Side chains at the interface between an antibody Fv and ribosomal protein bL17

The starting design was an antibody Fv, made of heavy chain (HC) and light chain (LC) variable domains, that sat against a mostly helical face of bL17, a protein of the bacterial large ribosomal subunit. All structures and outcomes here came from computational prediction and assessment of the interface, not from measurement.

Target sequence: MRHKHGYRKLNRTSSHRKALLKNLAIAIINEERIETTLPKAKTLRSYVEKLVTKARVGDFNAHRAIFQYLQDKEATKKLLNEIAPKFVGVNGGYTRVIKTRLRRGDASQMAFIEFVK

Starting design: VH: DVQLQESGPSLVKPSQTLSLTCSVTGDSISNDGWSWIRKFPGNRLEYMGYVALEDDTDYNPSLKSRISITRDTSKNQYYLDLNSVTTEDTATYYCANYNLDYWGQGTLVTVSA VL: DIVLTQSPATLSVTPGNSVSLSCRASQSVADYVHWYQQKSHESPRLLIKYADERESGIPSRFRGRGRGTRFRLSINSVETEDFGMYFCQQHLYMPRTFGGGTKLEIK

Backbone model:
Amino acid sequence: MRHKHGYRKLNRTSSHRKALLKNLAIAIINEERIETTLPKAKTLRSYVEKLVTKARVGDFNAHRAIFQYLQDKEATKKLLNEIAPKFVGVNGGYTRVIKTRLRRGDASQMAFIEFVK
Amino acid sequence: DVQLQESGPSLVKPSQTLSLTCSVTGDSISNDGWSWIRKFPGNRLEYMGYVALEDDTDYNPSLKSRISITRDTSKNQYYLDLNSVTTEDTATYYCANYNLDYWGQGTLVTVSA
Amino acid sequence: DIVLTQSPATLSVTPGNSVSLSCRASQSVADYVHWYQQKSHESPRLLIKYADERESGIPSRFRGRGRGTRFRLSINSVETEDFGMYFCQQHLYMPRTFGGGTKLEIK
Repeated sequence: MRHKHGYRKLNRTSSHRKALLKNLAIAIINEERIETTLPKAKTLRSYVEKLVTKARVGDFNAHRAIFQYLQDKEATKKLLNEIAPKFVGVNGGYTRVIKTRLRRGDASQMAFIEFVK
Repeated sequence: DVQLQESGPSLVKPSQTLSLTCSVTGDSISNDGWSWIRKFPGNRLEYMGYVALEDDTDYNPSLKSRISITRDTSKNQYYLDLNSVTTEDTATYYCANYNLDYWGQGTLVTVSA
Repeated sequence: DIVLTQSPATLSVTPGNSVSLSCRASQSVADYVHWYQQKSHESPRLLIKYADERESGIPSRFRGRGRGTRFRLSINSVETEDFGMYFCQQHLYMPRTFGGGTKLEIK
């Protein structure tokens, strides 16, 4: 059963995969809605929702932890001060993934990922 | 035992810049974020903003064009600069940490001609 | 900005009696309300964080409750050292905001 989840890991190095997720997380924090492949959107959903859960605590340790993950001042500030507060009292479900189109060339299933309001 | 102490002028003229220093002892300022709060005559408290890790700042929108909060980790101090003051900026100014659980004693600053 | 309205503005009480102080937020702040005590010529002292979590060293006679827009601080069997100002503060949205305060005074 573990092997089904590992397919995405096998396609990229661990360091490259972490950098890609970080950049995608910064993008969705800044734009609040982005388009990417469906597998990336699902992986990003888990990653971003963990960040929201940490950020909504609102103390200095949360600030430090978010910055350690994102390494981006403006995304950190936006997540902590604008986005995460909207989700206090909500247990999960901070984002949604909406299938869109098949990408030309490789027929990859594309999707939007966005913060729910 | 973390301790905070405000210092600076007690009297500032209108249109000048109010500059205050908070000296922190008992811990490095690198280990927390640091806030300024003021209390007006009549007991109204106003959160002014913070400086945190990597000099990240966030300011009360009502002060955003006039306020600067900075730090100097080598001196274990952080600072408030409030530009273009008026008599309405007369208040007791407090330094505090990010979570607002450590406060300085406060310093009264009067703005008058 | 989130407006916090504290009532009553002044509360007179005989030591030994219990009181309840009210704080109402202009919109939901979940449980992100903190309570401070400030005595004459002192800085604010944190009593309660996150609506109901007593800070270390605060006597058990101080109890907080509330969620959303309505919050209360209860002081069971008021002692002479408890007289002073009490402020609520919301920590969910920037800017952080404080209530106008309740003065607790001897009857």

Numbering runs sequentially along each chain and follows no antibody scheme. Binder residues are marked HC or LC.

The HC covered a patch of aromatic and basic side chains. HC Y98 and N99 lay against target D59 and F60, while HC L53 and E54 met target F67. HC D56 and D58, also in the second HC binding loop, reached target K77. The LC covered the neighboring surface, with LC Y32 and Y50 hydrogen bonding to the backbone of target R56 and V57, respectively, and LC L92 and Y93 resting on target P85. Each variant was compared with the best design up to that point, called the baseline.

The first replacement was HC D56P. The aspartate had made a hydrogen bond to target H63 and a salt bridge to target K77. Predicted affinity was far lower, and the starting design remained the baseline. The variant could not be placed reliably on the target. Proline can supply neither interaction and restricts the backbone, so lost polar contacts and a distorted loop were both plausible causes.

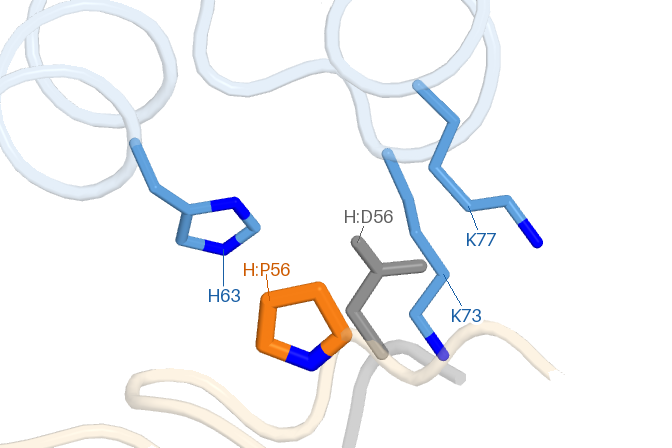
HC D56P near target H63, K73 and K77, with the old side chain in gray, the new one in orange and target residues in blue. These views use one predicted model apiece and draw its polar contacts as dashes; some don't hold up in repeat predictions, and the text doesn't count them.

The next variant combined HC D32N and HC N99D. HC D32 had only grazed target F60, while HC N99 had rested on target D59 and hydrogen bonded to the backbone of target F60. The pair was predicted to improve binding, and both entered the baseline. HC N32 now lay against target F60, and HC D99 kept its predecessor's contacts. A neutral amide may suit an aromatic neighbor better than a carboxylate does, but neither replacement was tried alone, so the credit could not be assigned.

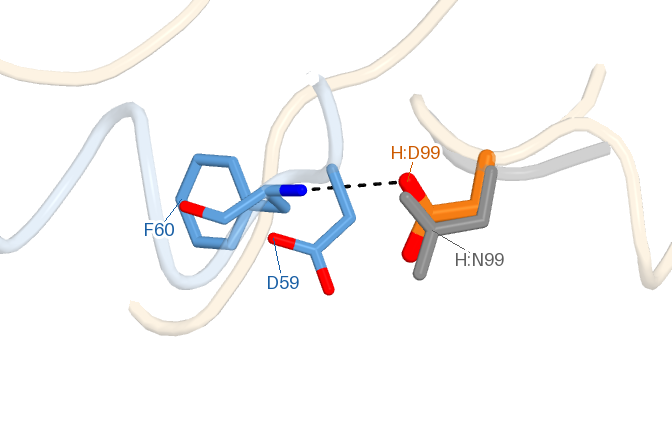
HC N99D beside target D59 and F60.

HC D56Q was then paired with LC L92Q. In the updated baseline, HC D56 hydrogen bonded to target H63 and leaned on target K73, while LC L92 touched target P85 and V88. Together the replacements were predicted to destabilize the complex greatly, and neither was kept. No dependable binding arrangement emerged. Removing a negative charge near lysines could have been costly, as could putting a polar group on a nonpolar patch.

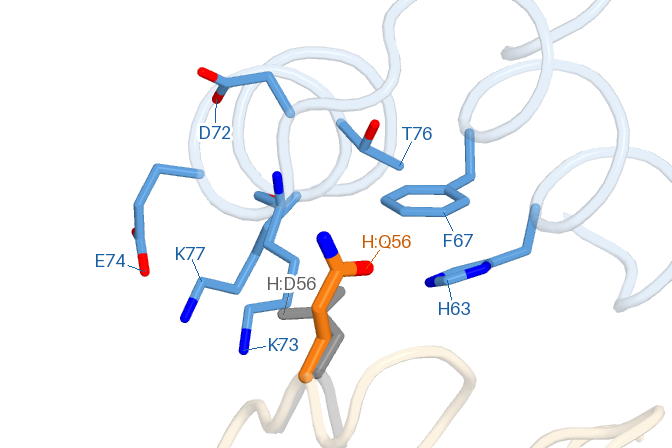
HC D56Q overlaid on the earlier design's pose, among target residues including H63, K73 and K77.

HC D56E changed the same aspartate, with its contacts to target H63 and K73, on its own. Predicted affinity was higher, and glutamate was carried forward. It preserved the hydrogen bond to target H63 and lay against both target K73 and K77. The extra methylene group probably gave it more reach along the lysines while retaining a charge that complemented them.

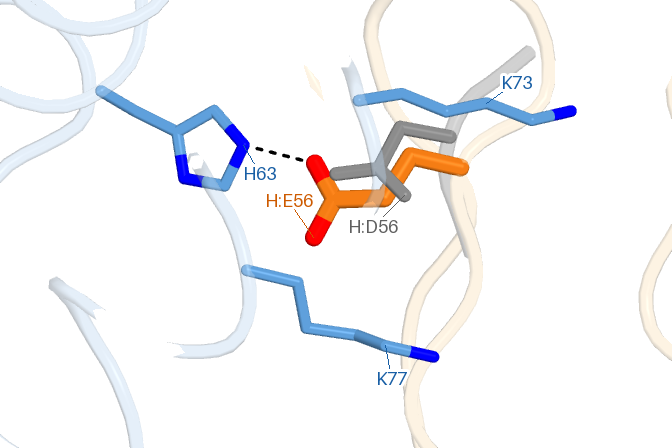
HC D56E with target H63, K73 and K77.

HC E56W put a large aromatic ring in place of the glutamate that touched target H63, K73 and K77. This was predicted to impair binding severely, so glutamate stayed. Tryptophan touched the same residues but made no hydrogen bond to target H63. Elsewhere, HC Y50 lost its hydrogen bond to target N81, and LC A30 gained contact with target V88. Bulk apparently could not make up for the missing charge and polar bonds.

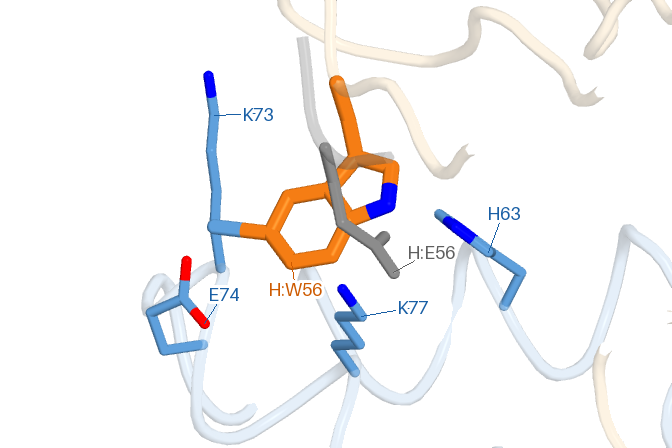
HC E56W with target H63, K73, E74 and K77.

In HC E56H, a smaller, polar ring replaced the glutamate bonded to target H63 beside the lysines. Predicted affinity fell far below that of the baseline, which was retained. The variant's position on the target was uncertain. Histidine can form hydrogen bonds but is not negatively charged, and the results at this position together suggested a need for an acid.

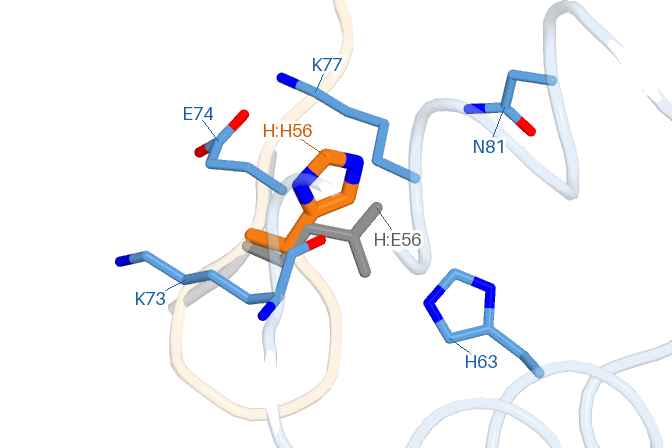
HC E56H overlaid on the earlier design's pose, near target H63, K73, E74, K77 and N81.

LC Y93R replaced a tyrosine that rested on target P85. The replacement was predicted to be harmless but brought no clear gain, and the baseline kept tyrosine. Arginine also lay against target P85, suggesting that its long side chain could provide much the same contact as the ring.

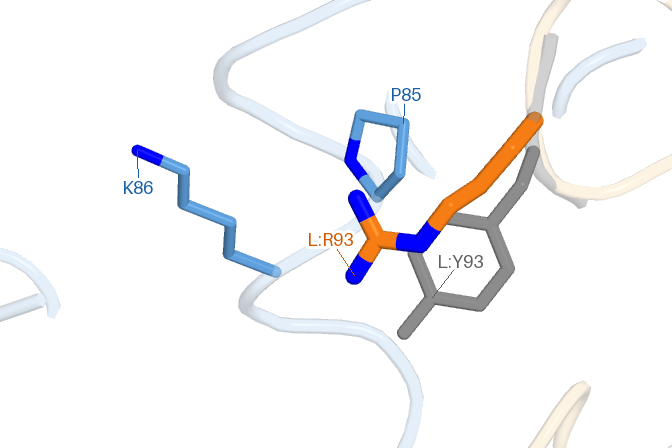
LC Y93R beside target P85 and K86.

HC D58Y replaced an aspartate that touched target K77 and hydrogen bonded to target N81. It was predicted to stabilize the complex greatly and became part of the baseline. Yet the tyrosine only brushed those residues, so the contacts did not explain the gain. An effect on loop shape, or less crowding of negative charge beside HC E54 and E56, was possible but untested.

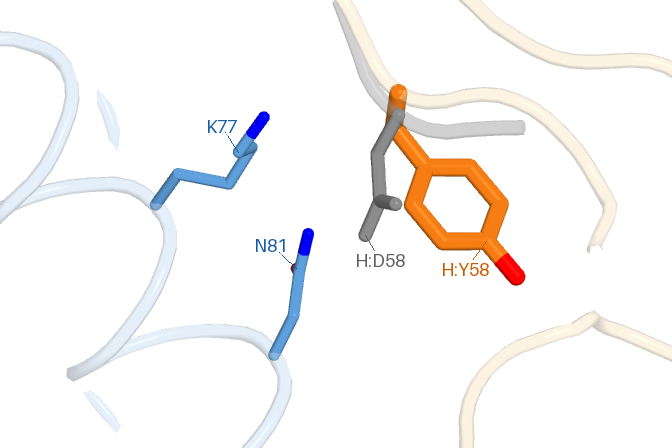
HC D58Y with target K77 and N81.

HC E54F altered a glutamate in the same loop that lay against target F67 and shared a backbone hydrogen bond with target K73. Predicted affinity was much lower, and the replacement was dropped. Phenylalanine kept both interactions, leaving no lost contact to blame. The glutamate's charge may have mattered near this basic surface, since electrostatic attraction does not require a direct salt bridge.

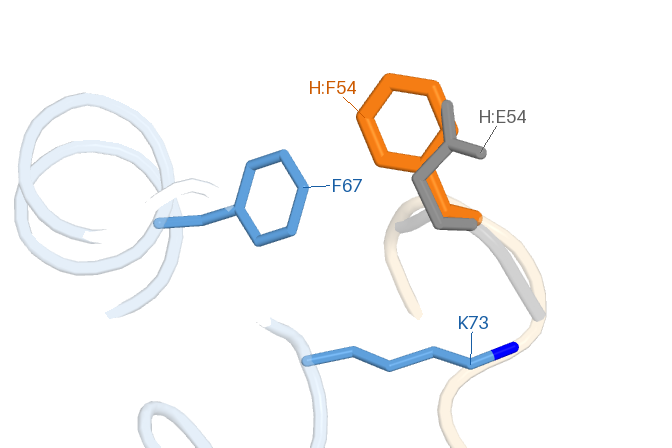
HC E54F with target F67 and K73.

HC L53T replaced a leucine nestled against target F60, R64 and F67. It was predicted to be very harmful, and leucine remained. No trustworthy model of the complex was obtained. Threonine is shorter, more polar and branched close to the backbone, so it probably could not cover the nonpolar surface formed by the phenylalanine rings and the arginine's stalk.

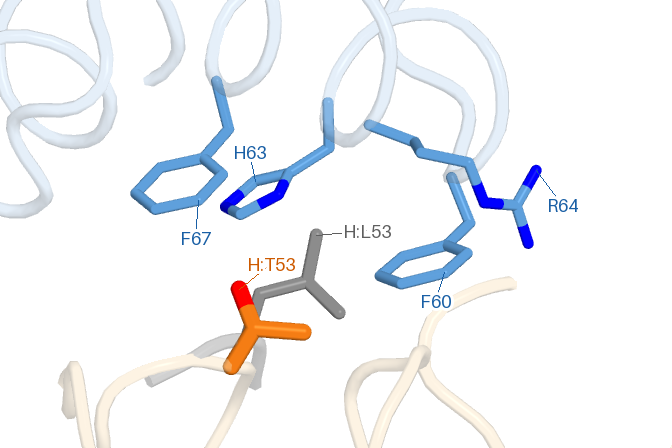
HC L53T overlaid on the earlier design's pose, with target F60, H63, R64 and F67.

HC N32I exchanged the asparagine lying against target F60 for a hydrophobic residue. A large drop in predicted affinity left the baseline unchanged. The variant had no reliable placement from which to read contacts. Although isoleucine can generally pair well with an aromatic ring, its branched shape may have fitted poorly here, or the loop may have depended on a polar side chain.

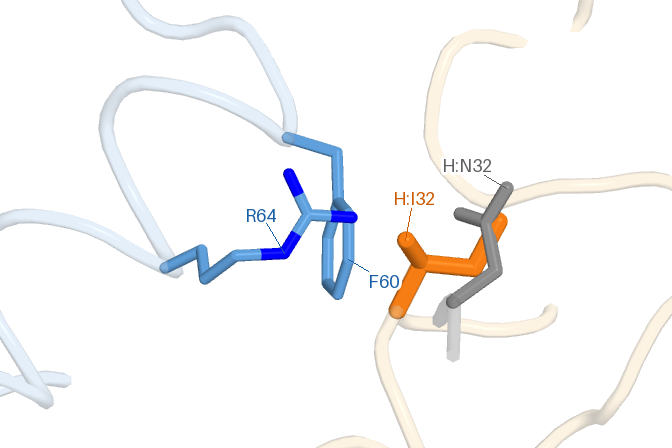
HC N32I overlaid on the earlier design's pose, near target F60 and R64.

HC Y98H changed the tyrosine in the third HC binding loop that spanned target D59, F60 and H63. This was predicted to destabilize the complex strongly and was not carried forward. The binder shifted on the target, and histidine made no consistent contact with it. The larger tyrosine ring had probably helped to hold the Fv in its orientation.

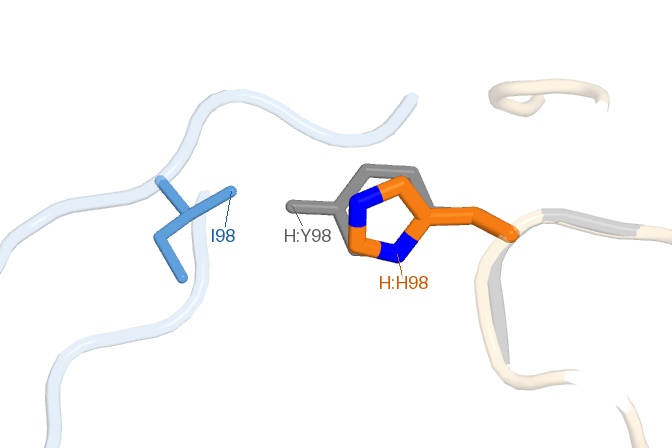
HC Y98H with target I98, showing the old binder overlaid on the new pose.

LC Y93Q returned to the tyrosine on target P85. Predicted affinity was lower, so tyrosine was kept. Glutamine did not maintain contact with the target. Since arginine had preserved both the contact and the predicted affinity, this position seemed to need enough side chain to reach the proline, whether aromatic or not.

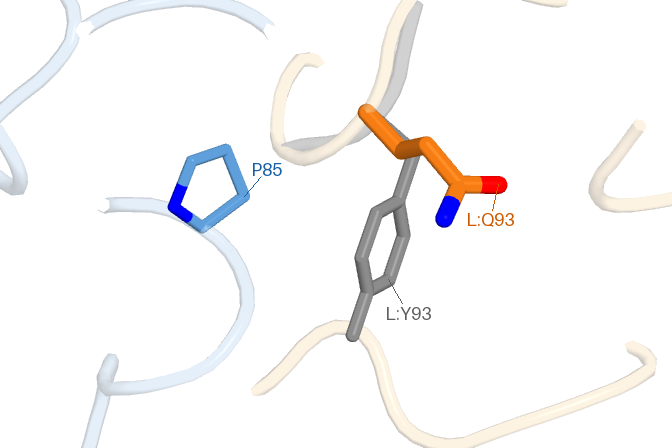
LC Y93Q beside target P85.

HC N32K put a long, positive side chain in place of the asparagine touching target F60. It was predicted to impair binding and was set aside. Lysine still lay against target F60, so that contact alone did not account for the loss. Repulsion from nearby target R64 was one possibility, while lysine's flexibility may explain why it fared less badly than isoleucine.

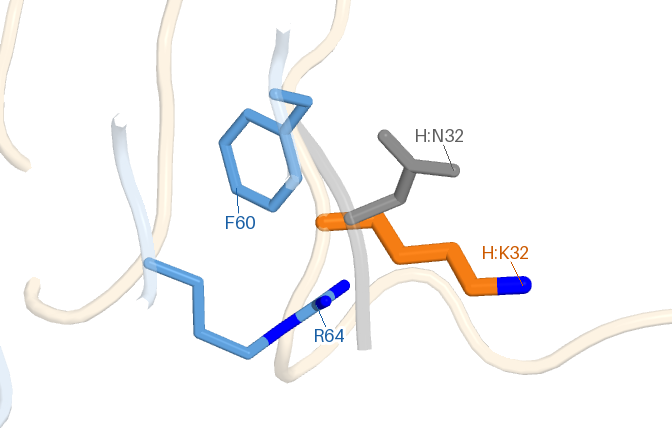
HC N32K with target F60 and R64.

HC A52S added a hydroxyl to an alanine in only glancing contact with target F60 and H63. The replacement was predicted to be highly harmful, and alanine stayed. The binding arrangement could not be modelled with confidence. There may have been no room or hydrogen bonding partner for the hydroxyl, or it may have disturbed the loop that presented HC L53.

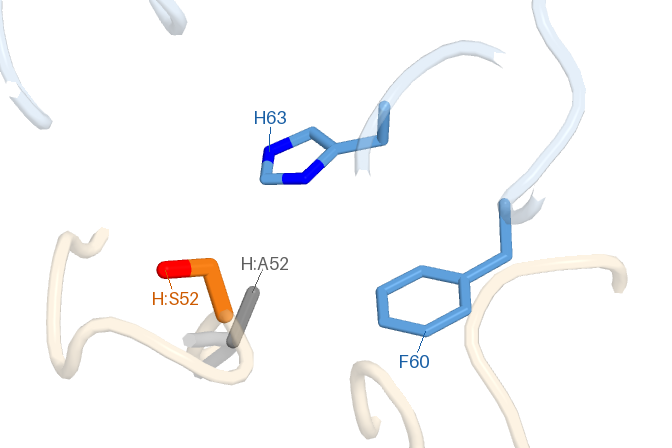
HC A52S overlaid on the earlier design's pose, near target F60 and H63.

The best design overall carried HC D32N, D56E, D58Y and N99D, with the LC unchanged. Its predicted affinity was far higher than that of the starting design, and its interface was modelled with confidence.

Final design: VH: DVQLQESGPSLVKPSQTLSLTCSVTGDSISNNGWSWIRKFPGNRLEYMGYVALEDETYYNPSLKSRISITRDTSKNQYYLDLNSVTTEDTATYYCANYDLDYWGQGTLVTVSA VL: DIVLTQSPATLSVTPGNSVSLSCRASQSVADYVHWYQQKSHESPRLLIKYADERESGIPSRFRGRGRGTRFRLSINSVETEDFGMYFCQQHLYMPRTFGGGTKLEIK

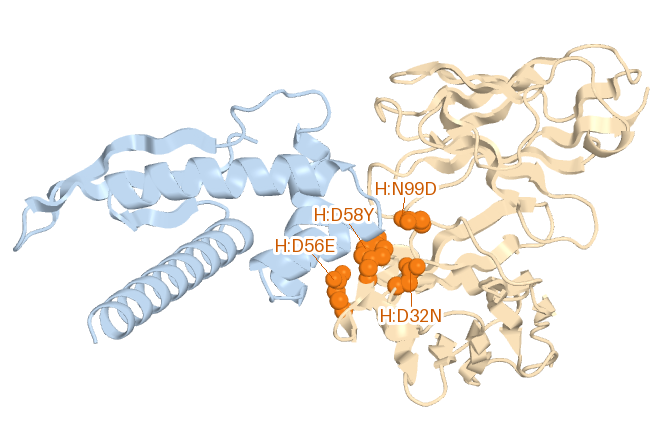
The whole final complex, with the target in pale blue, the binder in pale orange and side chains that differ from the start as orange spheres.

Against this target, the predictions favored nonpolar coverage of the patch around target F60, H63 and F67, supplied by HC L53 and the broad ring of HC Y98, with small HC A52 and neutral HC N32 alongside. Near target K73 and K77 they favored the acids HC E54 and E56, the latter hydrogen bonding to target H63. Tyrosine was strongly preferred to aspartate at HC 58 for unclear reasons, and HC D99 was supported only together with HC N32. On the LC, Y32 and Y50 held the target backbone, L92 covered target P85 and V88, and position 93 accepted tyrosine or arginine. The predictions argued against removing the acids at HC 54 and 56, shrinking HC L53 or Y98 to more polar residues, adding a hydroxyl at HC 52, placing isoleucine or lysine at HC 32, and using glutamine at LC 93.